# Reshaping a minibinder against lysyl-tRNA synthetase

The starting design is a 93-residue minibinder that rests its second and third helices against a mostly helical patch of its target, a sequence from Chryseobacterium lysyl-tRNA synthetase that may be a single domain.

Target: MPSSVVNSFIYFPETEILRIIYQSGAVYDYLKVPSYISDRFRAAKSKGKFLNSVIKPRFKYIKVS

Starting design: DEDEDEDEDELNDEENQYKAMTYYFDALDILVAKGASEKRARRLDRRQARAIGRSPKRARRAGRRVNRQVKRAAKRGASESEILALIEAGIPQ

A model of the two together, with the target as the first chain:
Amino acid sequence: MPSSVVNSFIYFPETEILRIIYQSGAVYDYLKVPSYISDRFRAAKSKGKFLNSVIKPRFKYIKVS
Amino acid sequence: DEDEDEDEDELNDEENQYKAMTYYFDALDILVAKGASEKRARRLDRRQARAIGRSPKRARRAGRRVNRQVKRAAKRGASESEILALIEAGIPQ
């Protein structure tokens, strides 16, 4: 499964959106993500594992691109 | 009604860590819903993260207990200050 690797991310604290940009160029916005969860994501050793274990099960998302 | 769950001694450190995180996030979500600032919630999360780092198993057990206490208190209409006190008391040293 190539190219599901997180390239970068941006957190928008005013709207509580966590934007994930994959190396494939796909962009997903996770909605209503509290700052303390975003902080833990930023500090996670494996962004992919945290995304799959914590973010995806808890938050709705939209595909931006 | 189950106040104390049987210890899951077979869980490894990583499994305990993620379960502890989930319990603590649930409690923090309730605290914020009761009016606590994001800054306060972040401060508590940092304390909880350190507790998880010291002993994932102890943190999972404490987290489960805190989660139950906070959810019950919230159903009773407990204030932000009561929820905060429960969370603080439940963070292992």
């Amino acid at each position: 499964m190539p190219s599901s690797v997180v390239n970068s991310f941006i957190y928008f604290p005013e709207t509580e959106i966590l934007r994930i940009i994959y190396q494939s160029g796909a962009v997903y916005d996770y909605l209503k993500v509290p700052s303390y969860i975003s902080d833990r994501f930023r500090a996670a050793k494996s962004k992919g594992k945290f995304l799959n274990s914590v973010i995806k099960p808890r938050f709705k998302y939209i595909k931006v691109s | 009604d189950e106040d104390e769950d049987e210890d899951e001694d077979e869980l490894n450190d990583e499994e305990n860590q993620y379960k502890a995180m989930t319990y603590y996030f649930d409690a923090l979500d309730i605290l914020v819903a009761k009016g606590a600032s994001e800054k306060r919630a972040r401060r508590l999360d940092r304390r909880q993260a350190r507790a998880i780092g010291r002993s994932p198993k102890r943190a999972r057990r404490a987290g489960r207990r805190v989660n139950r206490q906070v959810k019950r208190a919230a159903k009773r209409g407990a204030s932000e200050s009561e929820i905060l006190a429960l969370i603080e008391a439940g963070i292992p040293q």

At the center, binder F25 lies against target Y36, I37, R40 and V54. Around it, the binder's acidic side chains pair with the target's positively charged R40, K49 and R58. Every structure and effect on binding described here is computed rather than measured.

## 1. What does Y18F do?

Y18, on binder helix 2, lies against target K49, S53 and V54, and this change removes its hydroxyl. The variant ranks about level with the start, so Y18 stays. The new ring meets target K49, F50 and S53, and the hydroxyl appears to add little.

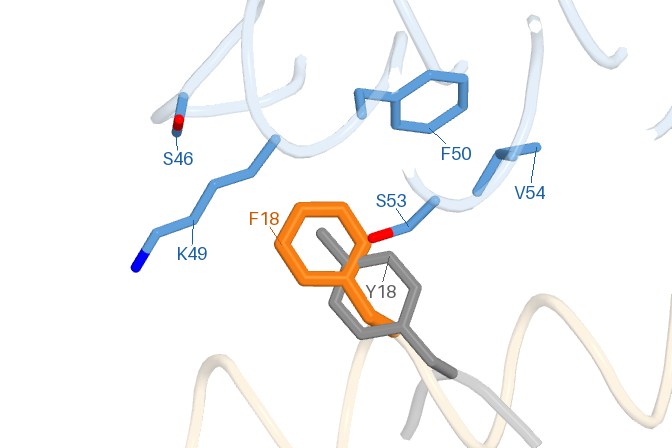
Y18F, with the old side chain in gray, the new one in orange, and target S46, K49, F50, S53 and V54 in blue. Each close-up shows one of several predicted models, with close polar atoms joined by dashes; some don't hold up in repeat predictions, and the text doesn't count them.

## 2. How does D45Y fare?

On binder helix 3, D45 touches target Y36 and forms a salt bridge with target R40. Tyrosine here ranks far lower and is dropped. No reliable pose emerges, but a bulky ring may not fit where a short polar group meets the arginine.

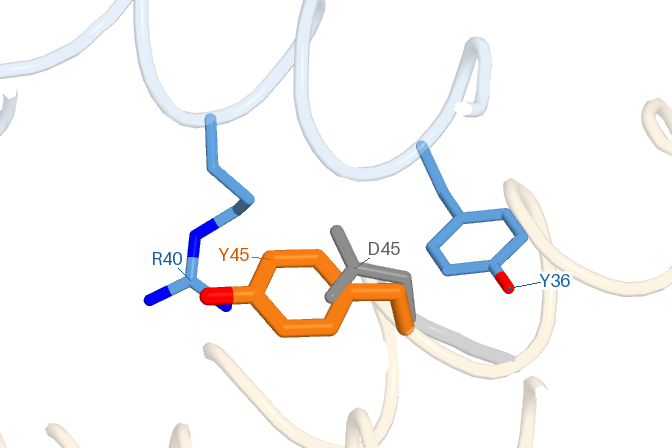
D45Y laid onto the earlier design's pose, beside target Y36 and R40.

## 3. What happens with T22N?

T22, on helix 2, only grazes target R58. Asparagine is predicted to stabilize the complex greatly, and this variant becomes the working design. N22 hydrogen-bonds to target R58 and to the backbone of target S53. Its amide probably reaches partners that threonine cannot, outweighing a lost hydrogen bond between binder R42 and target S35.

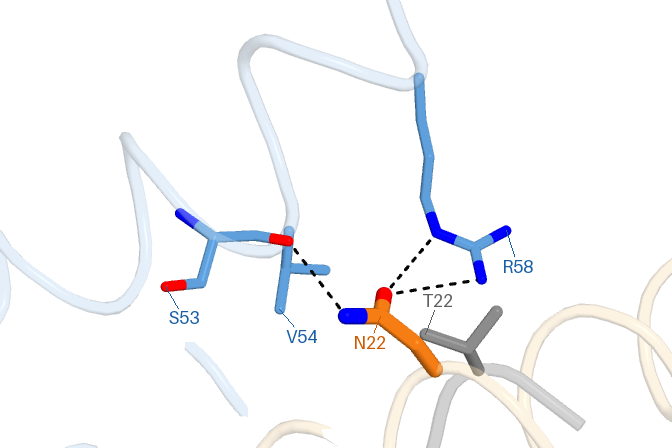
T22N near target S53, V54 and R58.

## 4. What does F25L do?

In the working design, F25 contacts target Y36, I37, R40, V54 and R58. Leucine ranks lower, so phenylalanine remains. L25 packs against only target I37 and R58, with a backbone hydrogen bond to the latter, while binder L28 and D29 lose hold of target Y36. The smaller side chain seems to underfill the site.

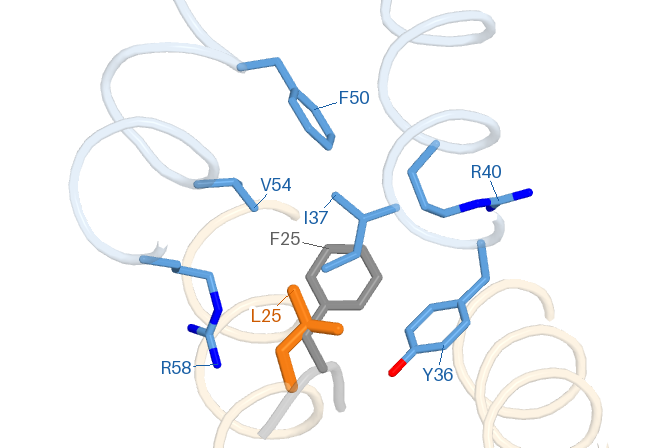
F25L among target Y36, I37, R40, F50, V54 and R58.

## 5. What about F25D?

This round replaces the same central ring with a short acid. The change is expected to hurt badly and is discarded. The model cannot place this variant with confidence. Despite the nearby arginines, burying a charge against target I37 and V54 is probably costly.

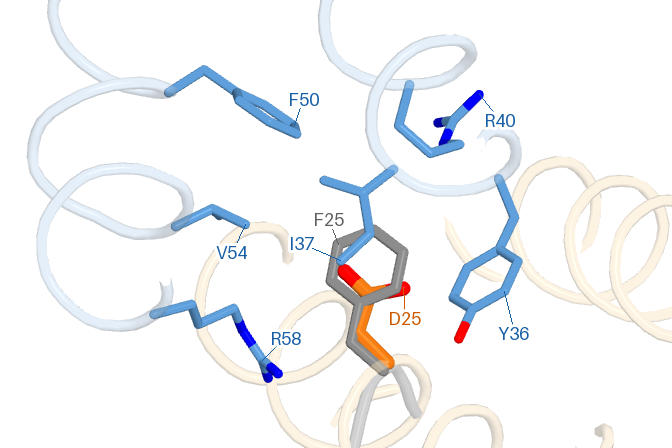
F25D laid onto the earlier design's pose, among target Y36, I37, R40, F50, V54 and R58.

## 6. How does M21A compare?

M21, on helix 2, leans on target F50. Trimming it to alanine is predicted to destabilize the complex, and methionine stays. A21 merely brushes target R40, which suggests that the longer side chain supplies useful hydrophobic cover for target F50.

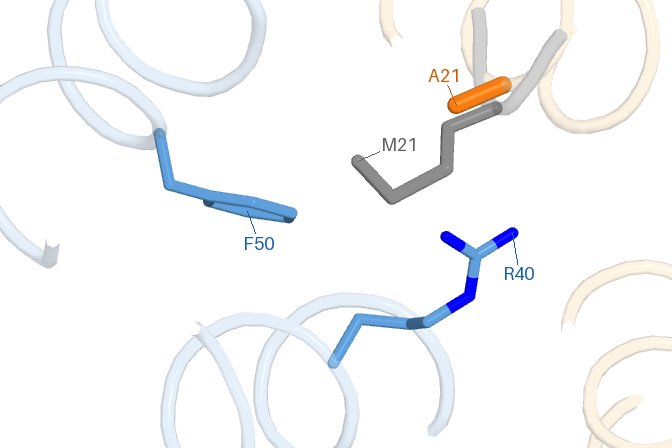
M21A beside target R40 and F50.

## 7. What comes of F25W+V32M?

Both changes fall on helix 2, where F25 occupies the central site and V32 touches target Y36. Together they rank far lower and are set aside. W25 keeps the old ring's partners and adds target F50, but M32 hardly reaches target Y36, and binder D29 loses its hydrogen bond to that tyrosine. The added bulk may disturb the fit, though neither change can be blamed alone.

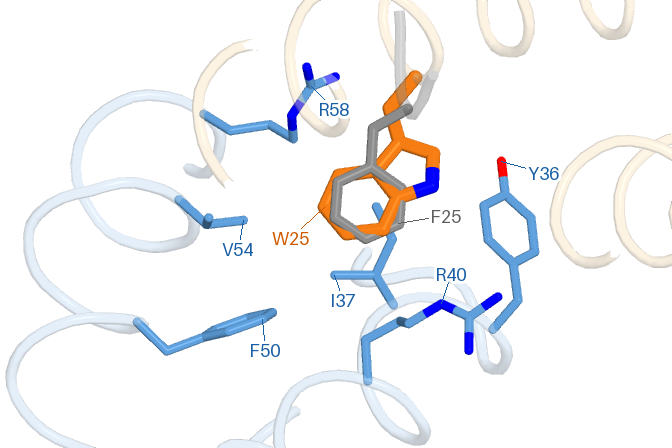
F25W among target Y36, I37, R40, F50, V54 and R58.

## 8. How does E14G+D26T fare?

These helix 2 acids both form salt bridges, E14 with target K49 and D26 with target R58. Replacing them is predicted to destabilize the complex severely, so both acids stay. G14 makes no lasting contact, and T26 offers target R58 only a hydrogen bond. Lost charge pairing is a plausible cause, and glycine may also loosen the helix.

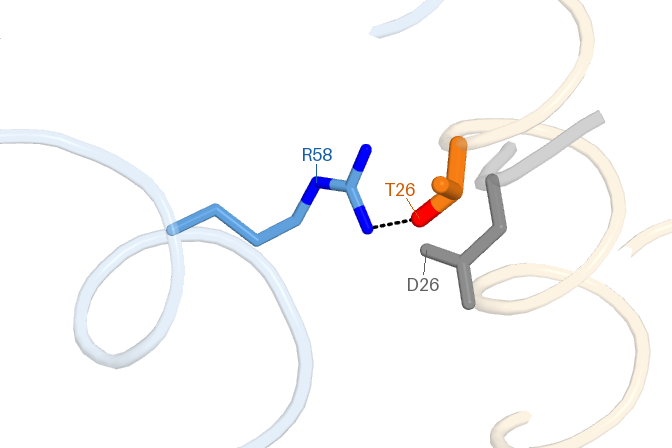
D26T beside target R58.

## 9. What does R42L do?

Binder R42, on helix 3, rests on target Y36 and pairs with the charge of target D39. Leucine leaves the ranking essentially unchanged and is not adopted. L42 touches both of those residues, so its packing may make up for the missing salt bridge.

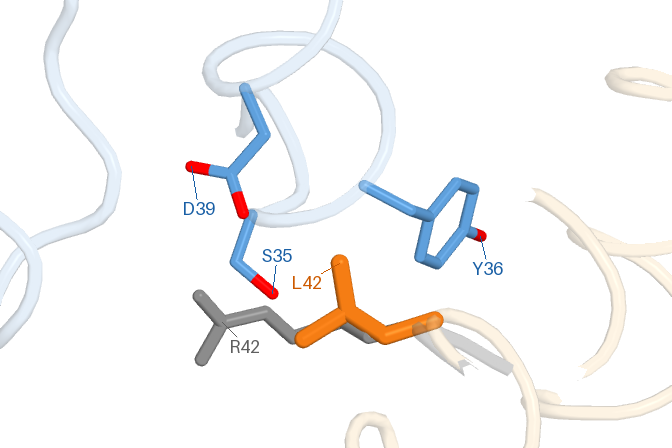
R42L near target S35, Y36 and D39.

## 10. What happens with G63A?

G63 sits in binder helix 4 and has no persistent contact with the target. Alanine is expected to help, and it joins N22 in the working design. A63 also stays clear of the target, so contacts do not explain the gain. Alanine favors helices more than glycine does and may steady the binder's fold.

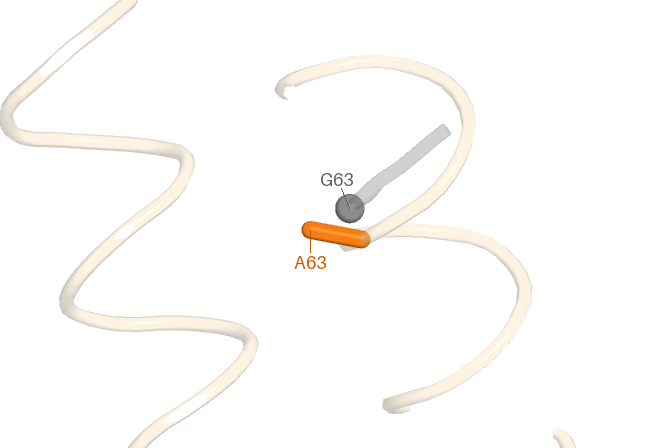
G63A, with no target residue close enough to draw.

## 11. What about N22K+L28G?

N22 hydrogen-bonds to target S53 and R58, while L28, farther along helix 2, lies against target Y36. The pair ranks far lower and is dropped. There is no trustworthy pose to inspect. Lysine may be repelled by target R58, and glycine removes a packing side chain, but their effects cannot be separated here.

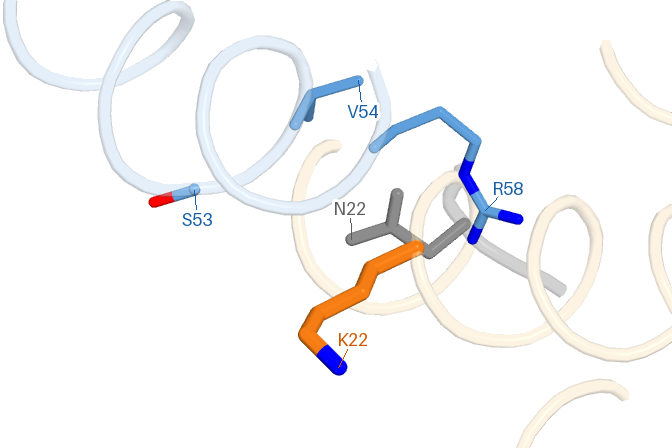
N22K near target S53, V54 and R58.

## 12. How does N22Q compare?

This change lengthens by one carbon the side chain that links target R58 and the backbone of target S53. It is expected to hurt substantially, so N22 remains. Q22 keeps the backbone bond but misses the arginine, and binder V32 loses contact with target Y36. The amide's exact reach appears to matter.

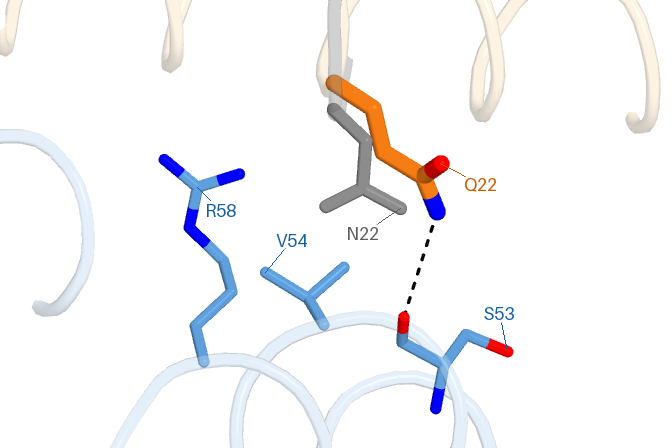
N22Q near target S53, V54 and R58.

## 13. What comes of F25M+L28M?

F25 now touches target F50 along with its earlier partners, and L28 still meets target Y36. With two methionines the design ranks far lower, and neither is kept. The binding pose is uncertain. Flexible chains may hold this surface poorly, which would fit the other replacements of F25, although L28M could contribute too.

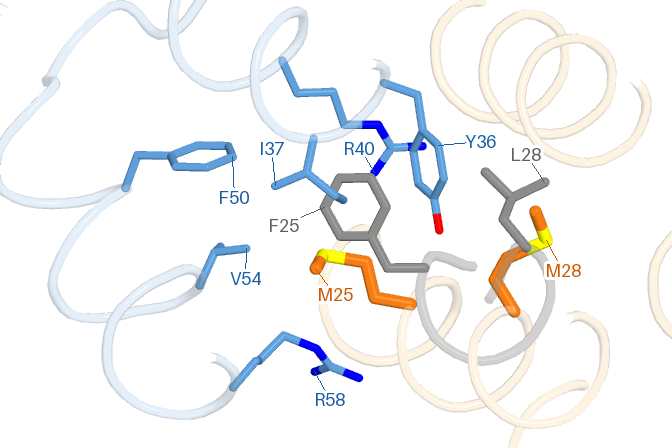
F25M+L28M among target Y36, I37, R40, F50, V54 and R58.

## 14. How does L28I+R42F fare?

Binder L28 and R42 both contact target Y36, and the arginine also touches target S35 and forms a salt bridge with target D39. The double change is predicted to destabilize the complex markedly and is discarded.

Both new residues still reach target Y36, and F42 lies against target D39. However, binder V32 slips off the tyrosine, and binder E38 loses its bond to the backbone of target S35. Since R42L gives up the salt bridge at no clear cost, altered shape at one or both positions is the likelier cause.

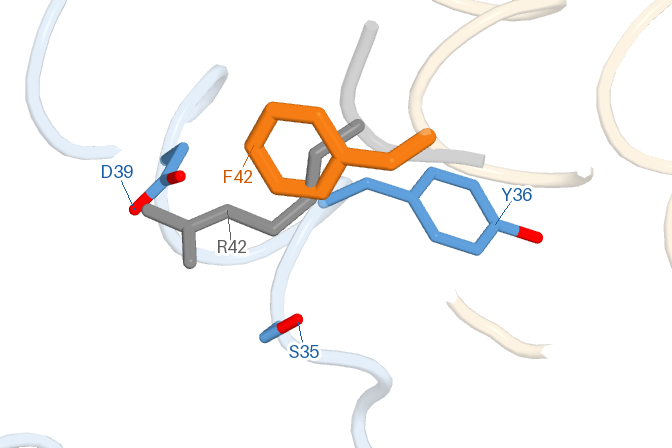
R42F near target S35, Y36 and D39.

## 15. What does E38Q+D45N do?

Two helix 3 acids become amides. E38 hydrogen-bonds to target S35 but sits near the like charge of target E16, while D45 touches target Y36 and pairs with target R40. The variant ranks higher, and both changes enter the working design.

Q38 keeps the bonds to target S35, and N45 retains its packing and holds target R40 through a hydrogen bond. Relief of repulsion near target E16 may explain the gain, though neither change is tested alone. Elsewhere, binder E14 loses its salt bridge, and binder R42 comes near the target's own R42.

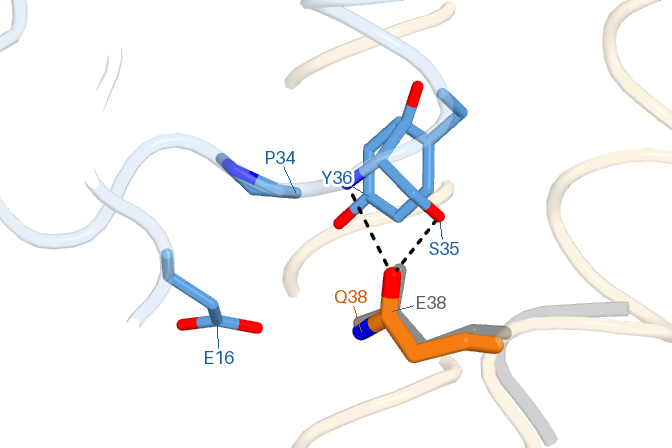
E38Q near target E16, P34, S35 and Y36.

## 16. What does F25L do in this setting?

In the updated working design, F25 still spans target Y36, I37, R40, F50, V54 and R58. Leucine ranks far lower this time and is again rejected. L25 loses target R40, F50 and V54, and binder A49 also parts from target R40. Polar contacts gained by binder E14 and N45 apparently cannot replace the ring's broad packing.

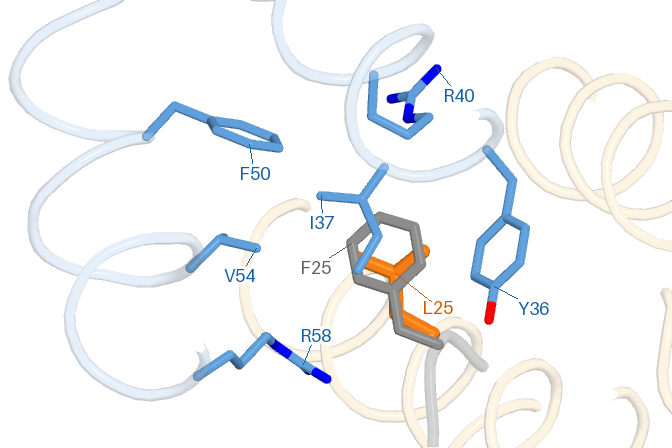
F25L among target Y36, I37, R40, F50, V54 and R58.

## 17. How does R46K compare?

R46, on helix 3, makes only glancing contact with target R40. Lysine makes no appreciable difference to the ranking, so arginine stays. K46 has no consistent target partner, suggesting that this position contributes little directly.

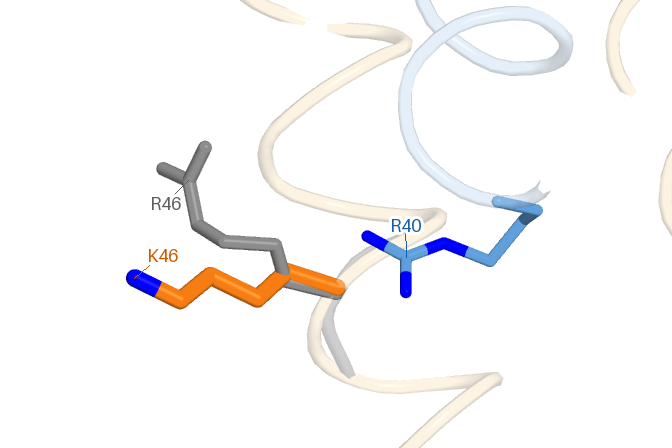
R46K beside target R40.

## What does this target want from a binder?

The best design overall carries T22N+E38Q+D45N+G63A. It ranks far higher than the start, and its interface is predicted with confidence.

Final design: DEDEDEDEDELNDEENQYKAMNYYFDALDILVAKGASQKRARRLNRRQARAIGRSPKRARRAARRVNRQVKRAAKRGASESEILALIEAGIPQ

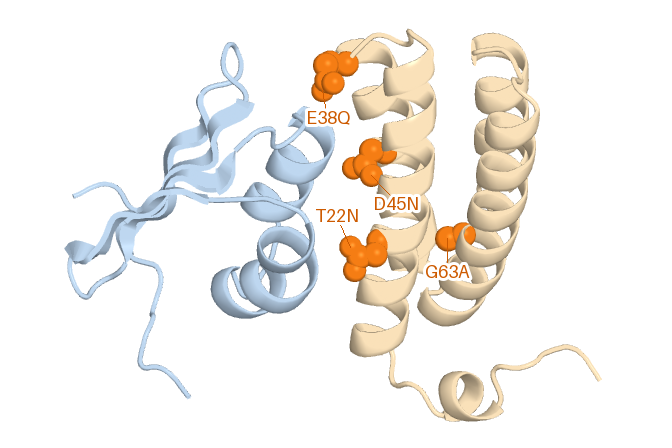
The final complex, with the target in pale blue, the binder in pale orange, and side chains that differ from the start as orange spheres.

The predictions favor phenylalanine at binder position 25, spread across the patch around target Y36, I37, F50 and V54. They also favor hydrophobic support around it, with M21 on target F50 and with L28 and V32 on target Y36. At position 22 they prefer asparagine to threonine or glutamine. Its bond to the backbone of target S53 persists in the final model, although the one to target R58 does not.

Around that core, the favored design places acidic D26 and D29 against target R58, and neutral amides at positions 38 and 45 against target S35 and R40. Away from the interface, alanine is preferred to glycine at position 63. Binder positions 18, 42 and 46 each tolerate the single change tried.

The predictions argue against shrinking or charging F25, lengthening N22, trimming M21, putting a bulky ring at position 45, or removing the acids at 14 and 26 together.